Designing a nanobody against a Fido domain-containing protein from Peptoniphilus

The chemical problem at this site is that greasy and charged side chains sit side by side. The target, a Fido domain-containing protein from Peptoniphilus, offers a mostly helical surface where leucine, isoleucine, methionine and tyrosine mix with lysine, arginine and glutamate. A binder has to cover the first group while accommodating charges of both signs. All the structures and binding effects below are predicted by computation, and none is measured at the bench.

Target sequence: MRYISAKEVIKIQEKLIKRYGGSYGIREMNLLNSSIESVFQTFDGEELYPNILDKIIQISYSLIKNHCFIDGNKRIGIMILLYLLEINEVKHNLTNEDLIEIGLKVASGEMDKTNFKKIIEDNIR

Starting nanobody: QLQLVESGGGLVQAGGSMRLSCAASRNIPFGPMGWHRQAPGKQRELVAKIVFDDAFYADSVKGRFTISRDNTKNTVYLQMNSLKVEDTAVYYCAAREDFSSPLYWGQGTQVTVSS

The predicted pose of the binder on its target:
Amino acid sequence: MRYISAKEVIKIQEKLIKRYGGSYGIREMNLLNSSIESVFQTFDGEELYPNILDKIIQISYSLIKNHCFIDGNKRIGIMILLYLLEINEVKHNLTNEDLIEIGLKVASGEMDKTNFKKIIEDNIR
Amino acid sequence: QLQLVESGGGLVQAGGSMRLSCAASRNIPFGPMGWHRQAPGKQRELVAKIVFDDAFYADSVKGRFTISRDNTKNTVYLQMNSLKVEDTAVYYCAAREDFSSPLYWGQGTQVTVSS
Repeated sequence: MRYISAKEVIKIQEKLIKRYGGSYGIREMNLLNSSIESVFQTFDGEELYPNILDKIIQISYSLIKNHCFIDGNKRIGIMILLYLLEINEVKHNLTNEDLIEIGLKVASGEMDKTNFKKIIEDNIR
Repeated sequence: QLQLVESGGGLVQAGGSMRLSCAASRNIPFGPMGWHRQAPGKQRELVAKIVFDDAFYADSVKGRFTISRDNTKNTVYLQMNSLKVEDTAVYYCAAREDFSSPLYWGQGTQVTVSS
């Protein structure tokens, strides 16, 4: 799996703030690290997120929900989803309209992780 | 409609170098740009791409090829060194305007590596 570090997520978030506005800054570095690193955790020698898509989905969901940044948490979560799909050559049919709606619903709590995972999986080609 | 124009292909001797260029019709600051190739009788394959500031390479070209981007010219380059006969292919520039856009293709440029 081609992966992303917390440093790289911060760089992308800064580009998004520059483009779309908001305040720069990290609210909780430990949550940012956890959002990214937790997908490699094992239990009894087995990965909790065994396939690449499960890891990508979990990272995106965690970034939206954990509020790691002062601003742009929804946007960075969706952008990292797309970035990781792209660098791992996972093709998809997600439109910008889909992604706006999904991001809003996850951030508000209207869409839980199970439904987020399903809608992402249904749009993989 | 994003348009991509390749240049720089041709005939080169094995062990030689060549640089391909691809000019995009507009700036794509959030879209990946890259190169694919198709040898006769084979499927088109990714060679290299740039996503934000990060470069990604196929294993077959690592250490020999370098991709770079000049955002002031909306142009991506592929520097190909230590060329091998098996690098012979039509090379296509590819890009997305953003991660949700379809992949746009150039017309392709022939690279022929002679022994």

Numbering runs sequentially along each chain and follows no antibody scheme. Each step makes substitutions in the parent sequence, meaning the best binder so far.

Step 1. The binder is altered by D to E at position 98, in CDR3, where the aspartate hydrogen-bonds to target N96. Its predicted grip is thereby loosened. The glutamate only grazes N96, binder F99 and S100 lose their hydrogen bonds to target H92 and L94, and binder K49 stops packing against target E86. Since the charge is unchanged, the extra length probably unsettles the loop. The parent sequence stays.

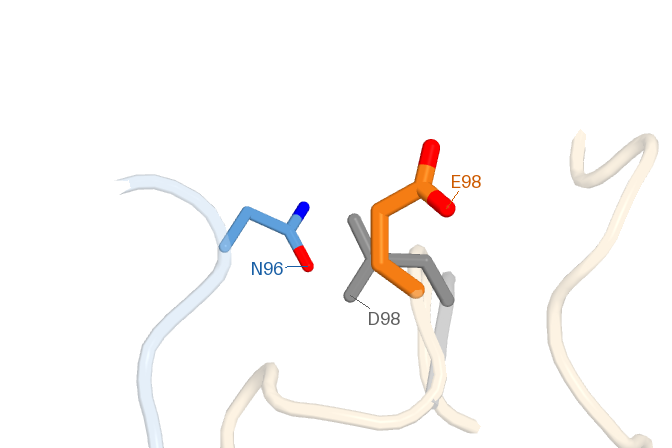
D to E at position 98 beside target N96, with the old side chain in gray, the new one in orange and the target in blue. The close-ups each come from a single predicted structure, whose polar contacts are dashed; the text counts only contacts that most of the models share.

Step 2. V to L at position 51 enlarges a CDR2 residue that rests against target Y83 and I87. This weakens predicted binding and is dropped. Leucine keeps Y83 but trades I87 for E86, while binder F30 gains target M79. Exchanging a nonpolar neighbour for a charged one may make leucine a poorer fit than the compact valine.

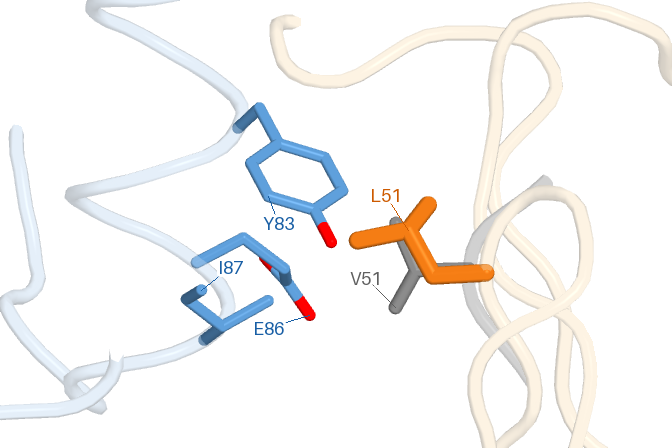
V to L at position 51, with target Y83, E86 and I87.

Step 3. This step combines V to Y at position 51, F to M at position 52 and F to K at position 99. In CDR2, V51 touches target Y83 and I87, and F52 covers target I12, K15, M79 and Y83. In CDR3, F99 lies against target M79, L82, Y83 and E86. Computed binding deteriorates sharply versus the parent sequence, and no reliable pose emerges. Putting lysine among nonpolar residues is a plausible cost, but any of the three could contribute.

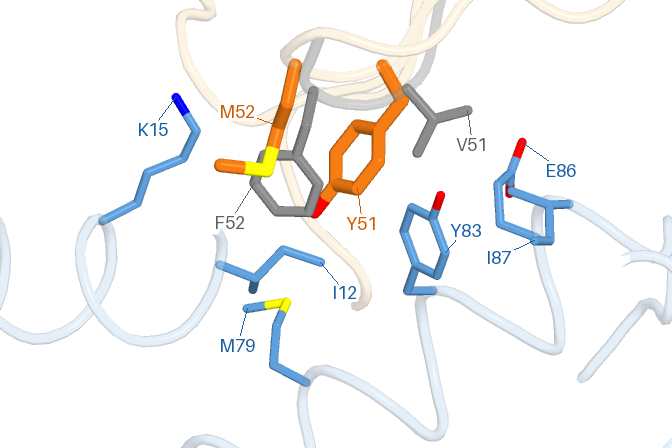
V to Y at position 51 and F to M at position 52, laid onto the parent pose near target I12, K15, M79, Y83 and I87.

Step 4. S to E at position 100 replaces a CDR3 serine that touches target T95 and hydrogen-bonds to target N96 and the L94 backbone. The binder bearing it badly underperforms the parent sequence in the prediction and cannot be placed with confidence. Glutamate is longer, charged and unable to donate a side-chain hydrogen bond, so it probably suits this close approach to the target backbone poorly.

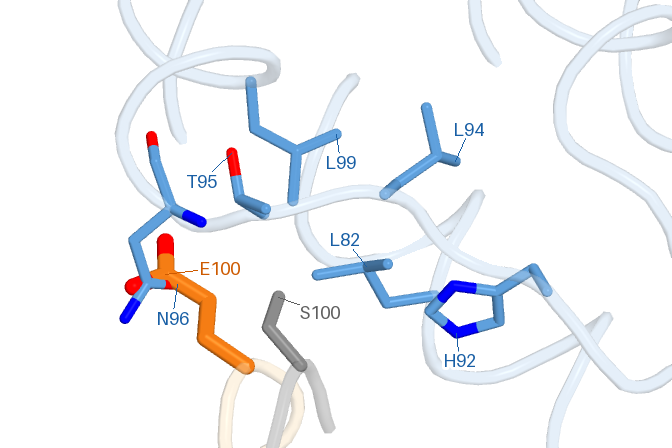
S to E at position 100, laid onto the parent pose near target L94, T95 and N96.

Step 5. F to R at position 99 comes with S to N at position 100, changing both the ring against target M79, L82 and Y83 and the serine bonded to target L94 and N96. The variant is predicted to show far weaker binding than the parent sequence. Its placement is uncertain. Burying arginine could be expensive, and asparagine could crowd the serine's spot, but the two effects cannot be separated.

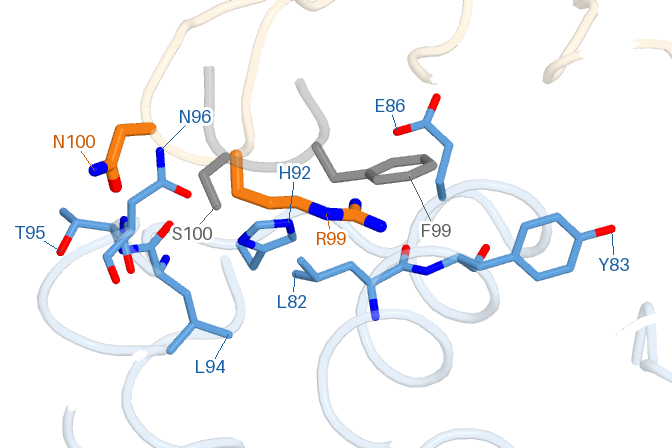
F to R at position 99 and S to N at position 100, overlaid on the parent pose with target L82, Y83, E86, L94 and N96.

Step 6. F to W at position 30 enlarges a CDR1 ring lying on target L16 and R19, while F to H at position 52 changes the ring over target I12, K15, M79 and Y83. Benchmarked against the parent sequence, the variant ranks far lower for predicted binding and has no dependable pose. Histidine may be too polar for its patch, or tryptophan too bulky.

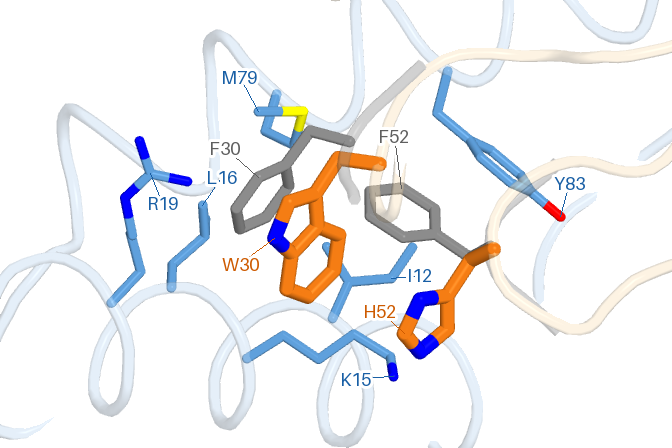
F to W at position 30 and F to H at position 52, overlaid on the parent pose with target I12, K15, L16, R19, M79 and Y83.

Step 7. The binder is altered by D to E at position 53, D to V at position 54 and F to R at position 99. In CDR2, D53 forms a salt bridge with target K15, and D54 hydrogen-bonds to target Y83 near E8. Binder F99 sits on the patch around target L82. The modelled grip is greatly loosened, leaving no trustworthy contacts to inspect. Arginine at 99 is again a suspect, though it is not tested alone.

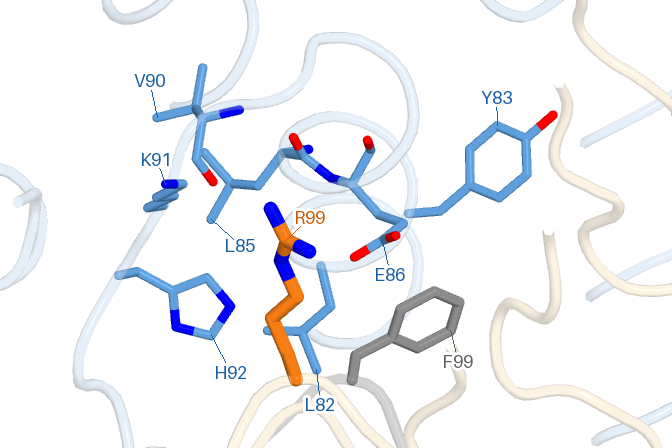
F to R at position 99, laid onto the parent pose near target L82, Y83, E86 and H92.

Step 8. Here the substitutions are P to F at position 32, K to H at position 49 and F to L at position 56. P32 in CDR1 touches target E86, K49 in CDR2 engages both the charge and the backbone of that glutamate, and F56 in CDR2 leans on target R2 and I87. Together they severely weaken predicted binding, and the pose is unresolved. Histidine, shorter and mostly neutral, seems unlikely to do lysine's job, although the other changes may matter too.

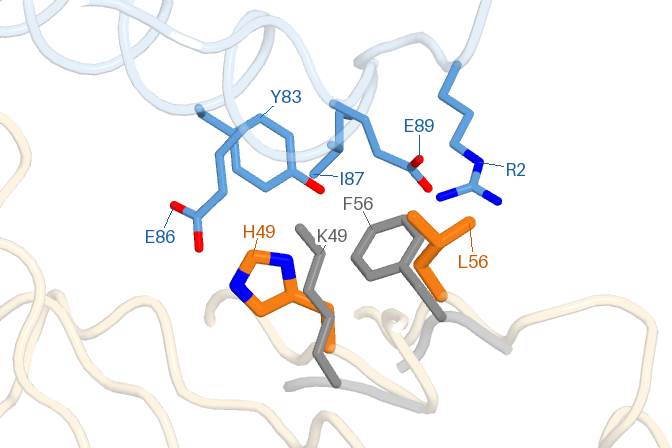
K to H at position 49 and F to L at position 56, with target R2, Y83, E86, I87 and E89.

Step 9. V to F at position 51, R to L at position 96 and F to Y at position 99 are made together. Binder V51 and F99 both touch target Y83, and R96 in CDR3 pairs with target E86. Computed binding falls far below that of the parent sequence, with no convincing placement. Leucine cannot make the salt bridge, and the two larger side chains might crowd the helix.

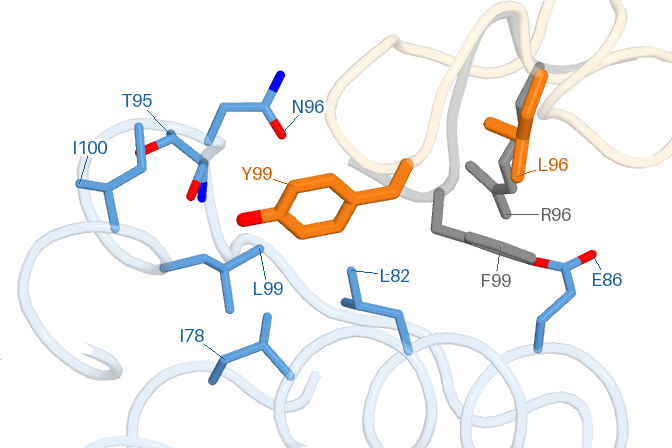
F to Y at position 99 and R to L at position 96, overlaid on the parent pose with target I78, L82, E86 and N96.

Step 10. This step takes F to V at position 52, D to S at position 98 and S to R at position 100. The phenylalanine spans target I12, K15, M79 and Y83, and the other two hydrogen-bond to target N96. The resulting binder is predicted to underperform the parent sequence by a wide margin. Without a reliable pose, lost packing at 52 and excess bulk at 100 are only guesses.

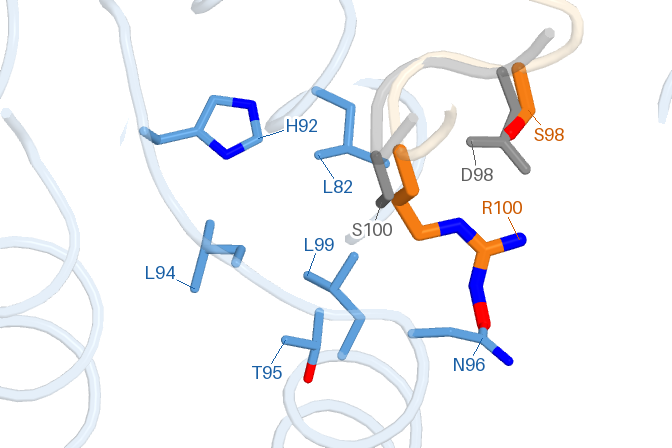
S to R at position 100 and D to S at position 98, with target L82, H92, L94, T95 and N96.

Step 11. D to E at position 53 and R to L at position 96 alter the salt-bridge partners of target K15 and E86, respectively. The variant is expected to bind far more weakly, and its pose is unclear. The first substitution preserves charge while the second removes it, so losing arginine is the likelier cause, though unproven. The starting nanobody is still the parent sequence.

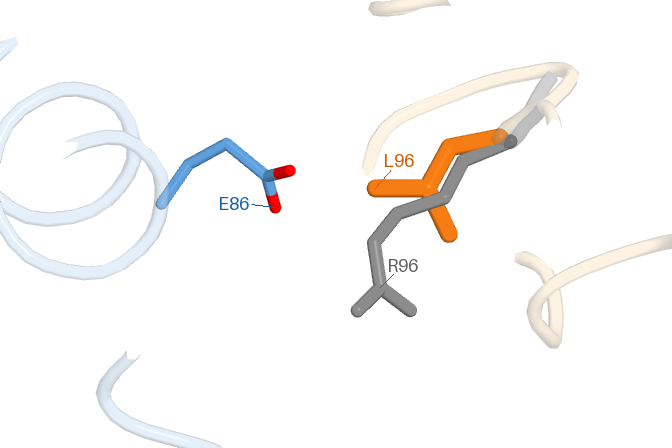
R to L at position 96, laid onto the parent pose beside target E86.

Step 12. D to E at position 98 is paired with F to L at position 99. The aspartate bonds to target N96, while the phenylalanine contacts target M79, L82, Y83 and E86 and bonds through its backbone to H92. Benchmarked against the parent sequence, the variant ranks higher for predicted binding, and both substitutions are carried forward. Leucine retains L82, Y83 and E86, and the glutamate brushes target Y20 and N96. Binder R96 adds packing against E86, while binder S100 loses its bond to target L94. Because the glutamate alone is unfavorable in step 1, the gain points to leucine, which may fit the helix more easily than a rigid ring.

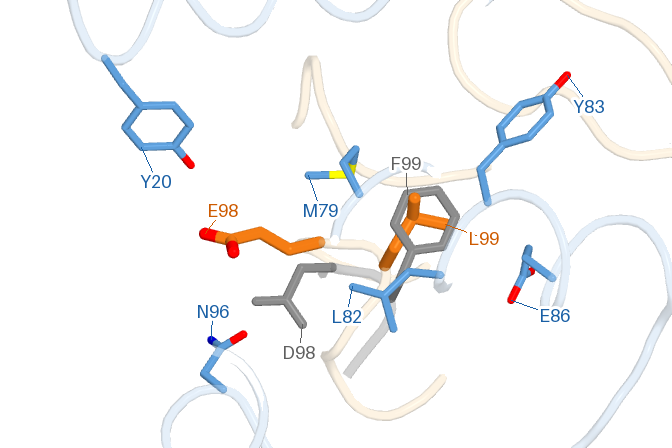
F to L at position 99 and D to E at position 98, with target Y20, M79, L82, Y83, E86 and N96.

Step 13. The binder is altered by D to N at position 54, where the aspartate hydrogen-bonds to target Y83 and lies near the negative charge of target E8. Its predicted grip is thereby tightened, and the substitution joins the parent sequence. Asparagine hydrogen-bonds to both Y83 and E8. The likely benefit is that an amide of nearly the same shape removes the repulsion and can act as a donor.

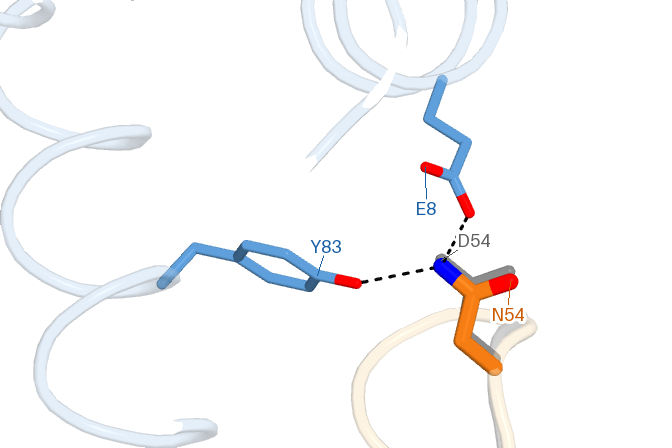
D to N at position 54, with target E8 and Y83.

Step 14. P to E at position 29, P to A at position 32 and F to L at position 52 come together. In CDR1, P29 has no lasting target contact and P32 touches target E86, while binder F52 covers target I12, K15, M79 and Y83. The combination strengthens predicted binding, and all three are kept. The glutamate skims K15, alanine still meets E86, and leucine holds I12, M79 and Y83. Binder L99 trades target E86 for M79, binder N54 loses its bond to target E8, and framework R69 comes near the like-charged K15. These mixed changes do not clearly explain the gain, and no one substitution can be credited.

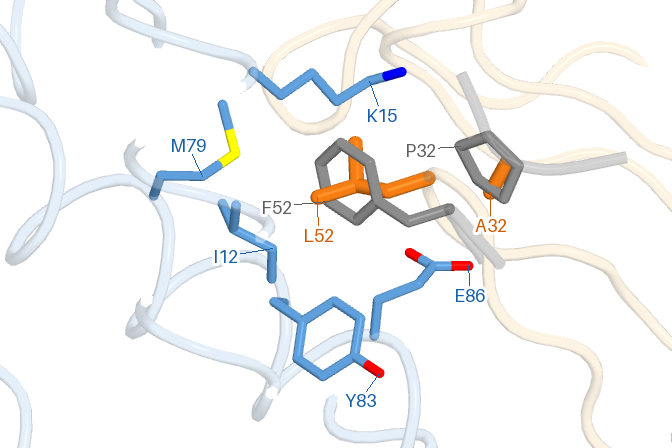
F to L at position 52 and P to A at position 32, with target I12, K15, M79, Y83 and E86.

Step 15. The substitutions are E to A at position 29, R to N at position 96 and L to I at position 99. The old residues respectively graze target K15, pair with target E86 and rest on target M79, L82 and Y83. Computed binding deteriorates steeply, so the parent sequence stays. The binder shifts, with alanine brushing target K15, R19 and Y83, asparagine finding no stable partner, and isoleucine exchanging M79 for E86. Binder A32 leaves E86, and binder K49 loses its bond to the E86 backbone and a salt bridge to target E89. New contacts from binder F30 and L52 apparently cannot offset this unravelling around E86.

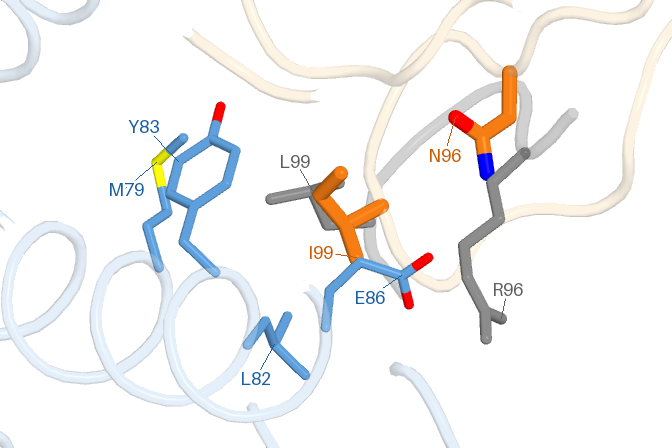
L to I at position 99 and R to N at position 96, with target M79, L82, Y83 and E86.

Step 16. This step makes F to L at position 30, D to E at position 53 and S to G at position 100. The ring lies along target K15, L16 and R19, the aspartate pairs with K15, and the serine bonds to target N96. The binder bearing them underperforms the parent sequence in the prediction and is set aside. The K15 salt bridge survives and binder N54 regains target E8, but leucine misses L16 and glycine makes only glancing contacts. The lost packing and hydrogen bond could each contribute.

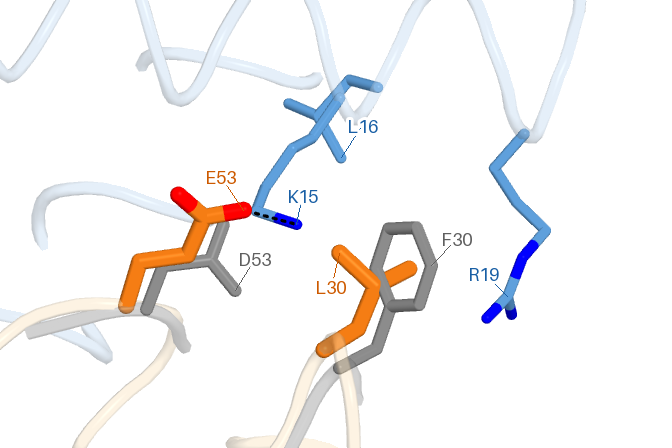
F to L at position 30 and D to E at position 53, with target K15, L16 and R19.

Step 17. L to W at position 99 replaces the leucine on target M79, L82 and Y83. The variant is expected to bind far more weakly than the parent sequence and is not kept. Tryptophan touches the same residues plus E86, binder L52 slips from target M79 toward K15, binder F30 picks up M79, and binder N54 bonds to target E8. The contacts alone hardly explain so large a drop. Together with step 12, it suggests that a large ring fits here less comfortably than leucine.

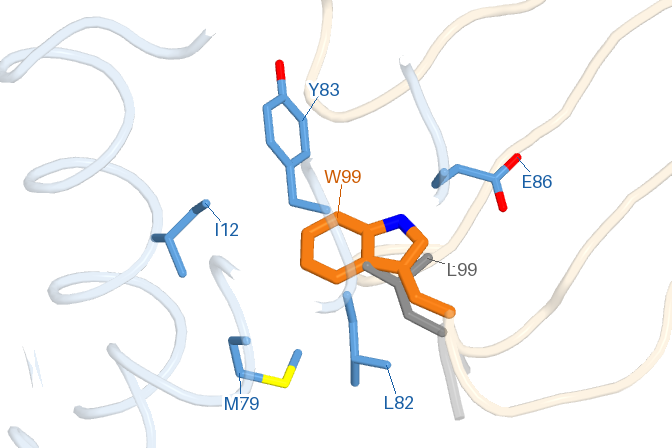
L to W at position 99, with target I12, M79, L82, Y83 and E86.

The best design overall comes from step 14 and carries E29, A32, L52, N54, E98 and L99. It ranks far above the start for predicted binding, with a confidently modelled interface.

Final sequence: QLQLVESGGGLVQAGGSMRLSCAASRNIEFGAMGWHRQAPGKQRELVAKIVLDNAFYADSVKGRFTISRDNTKNTVYLQMNSLKVEDTAVYYCAAREELSSPLYWGQGTQVTVSS

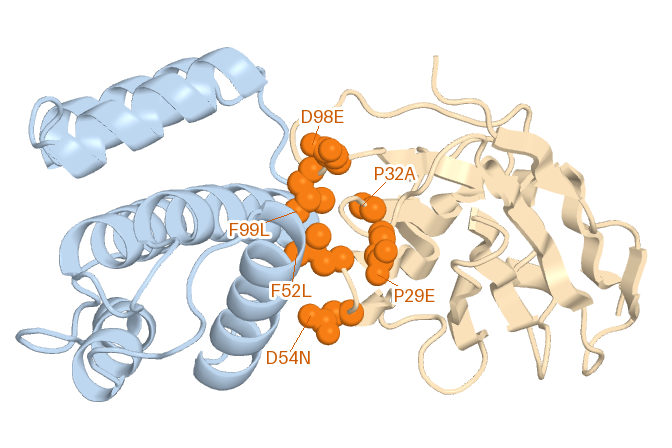
The whole final complex, with the target in pale blue, the binder in pale orange and the side chains that differ from the start as orange spheres.

The predictions favor moderately sized aliphatic side chains over the target's nonpolar patch of I12, M79, L82, Y83 and I87. Binder V51, L52 and L99 fill that role, with the clearest evidence at 51 and 99. Aromatic F30 and F56 flank them, although neither is tested alone.

Around that core, the favored design matches the target's charges. Binder K49 and R96 pair with target E86, K49 also reaches target E89, and binder D53 and E98 pair with target K15 and R19 in the final model. Neutral asparagine is preferred to aspartate at binder position 54, near target E8, and a small serine at 100 supplies a hydrogen bond to target N96.

On the binder, the predictions argue against leucine at 51, tryptophan at 99 and glutamate at 100. Every combination that puts a positive charge at 99 or removes K49 or R96 also fares badly, so they favor keeping the core compact and nonpolar and leaving target E86 its positive partners.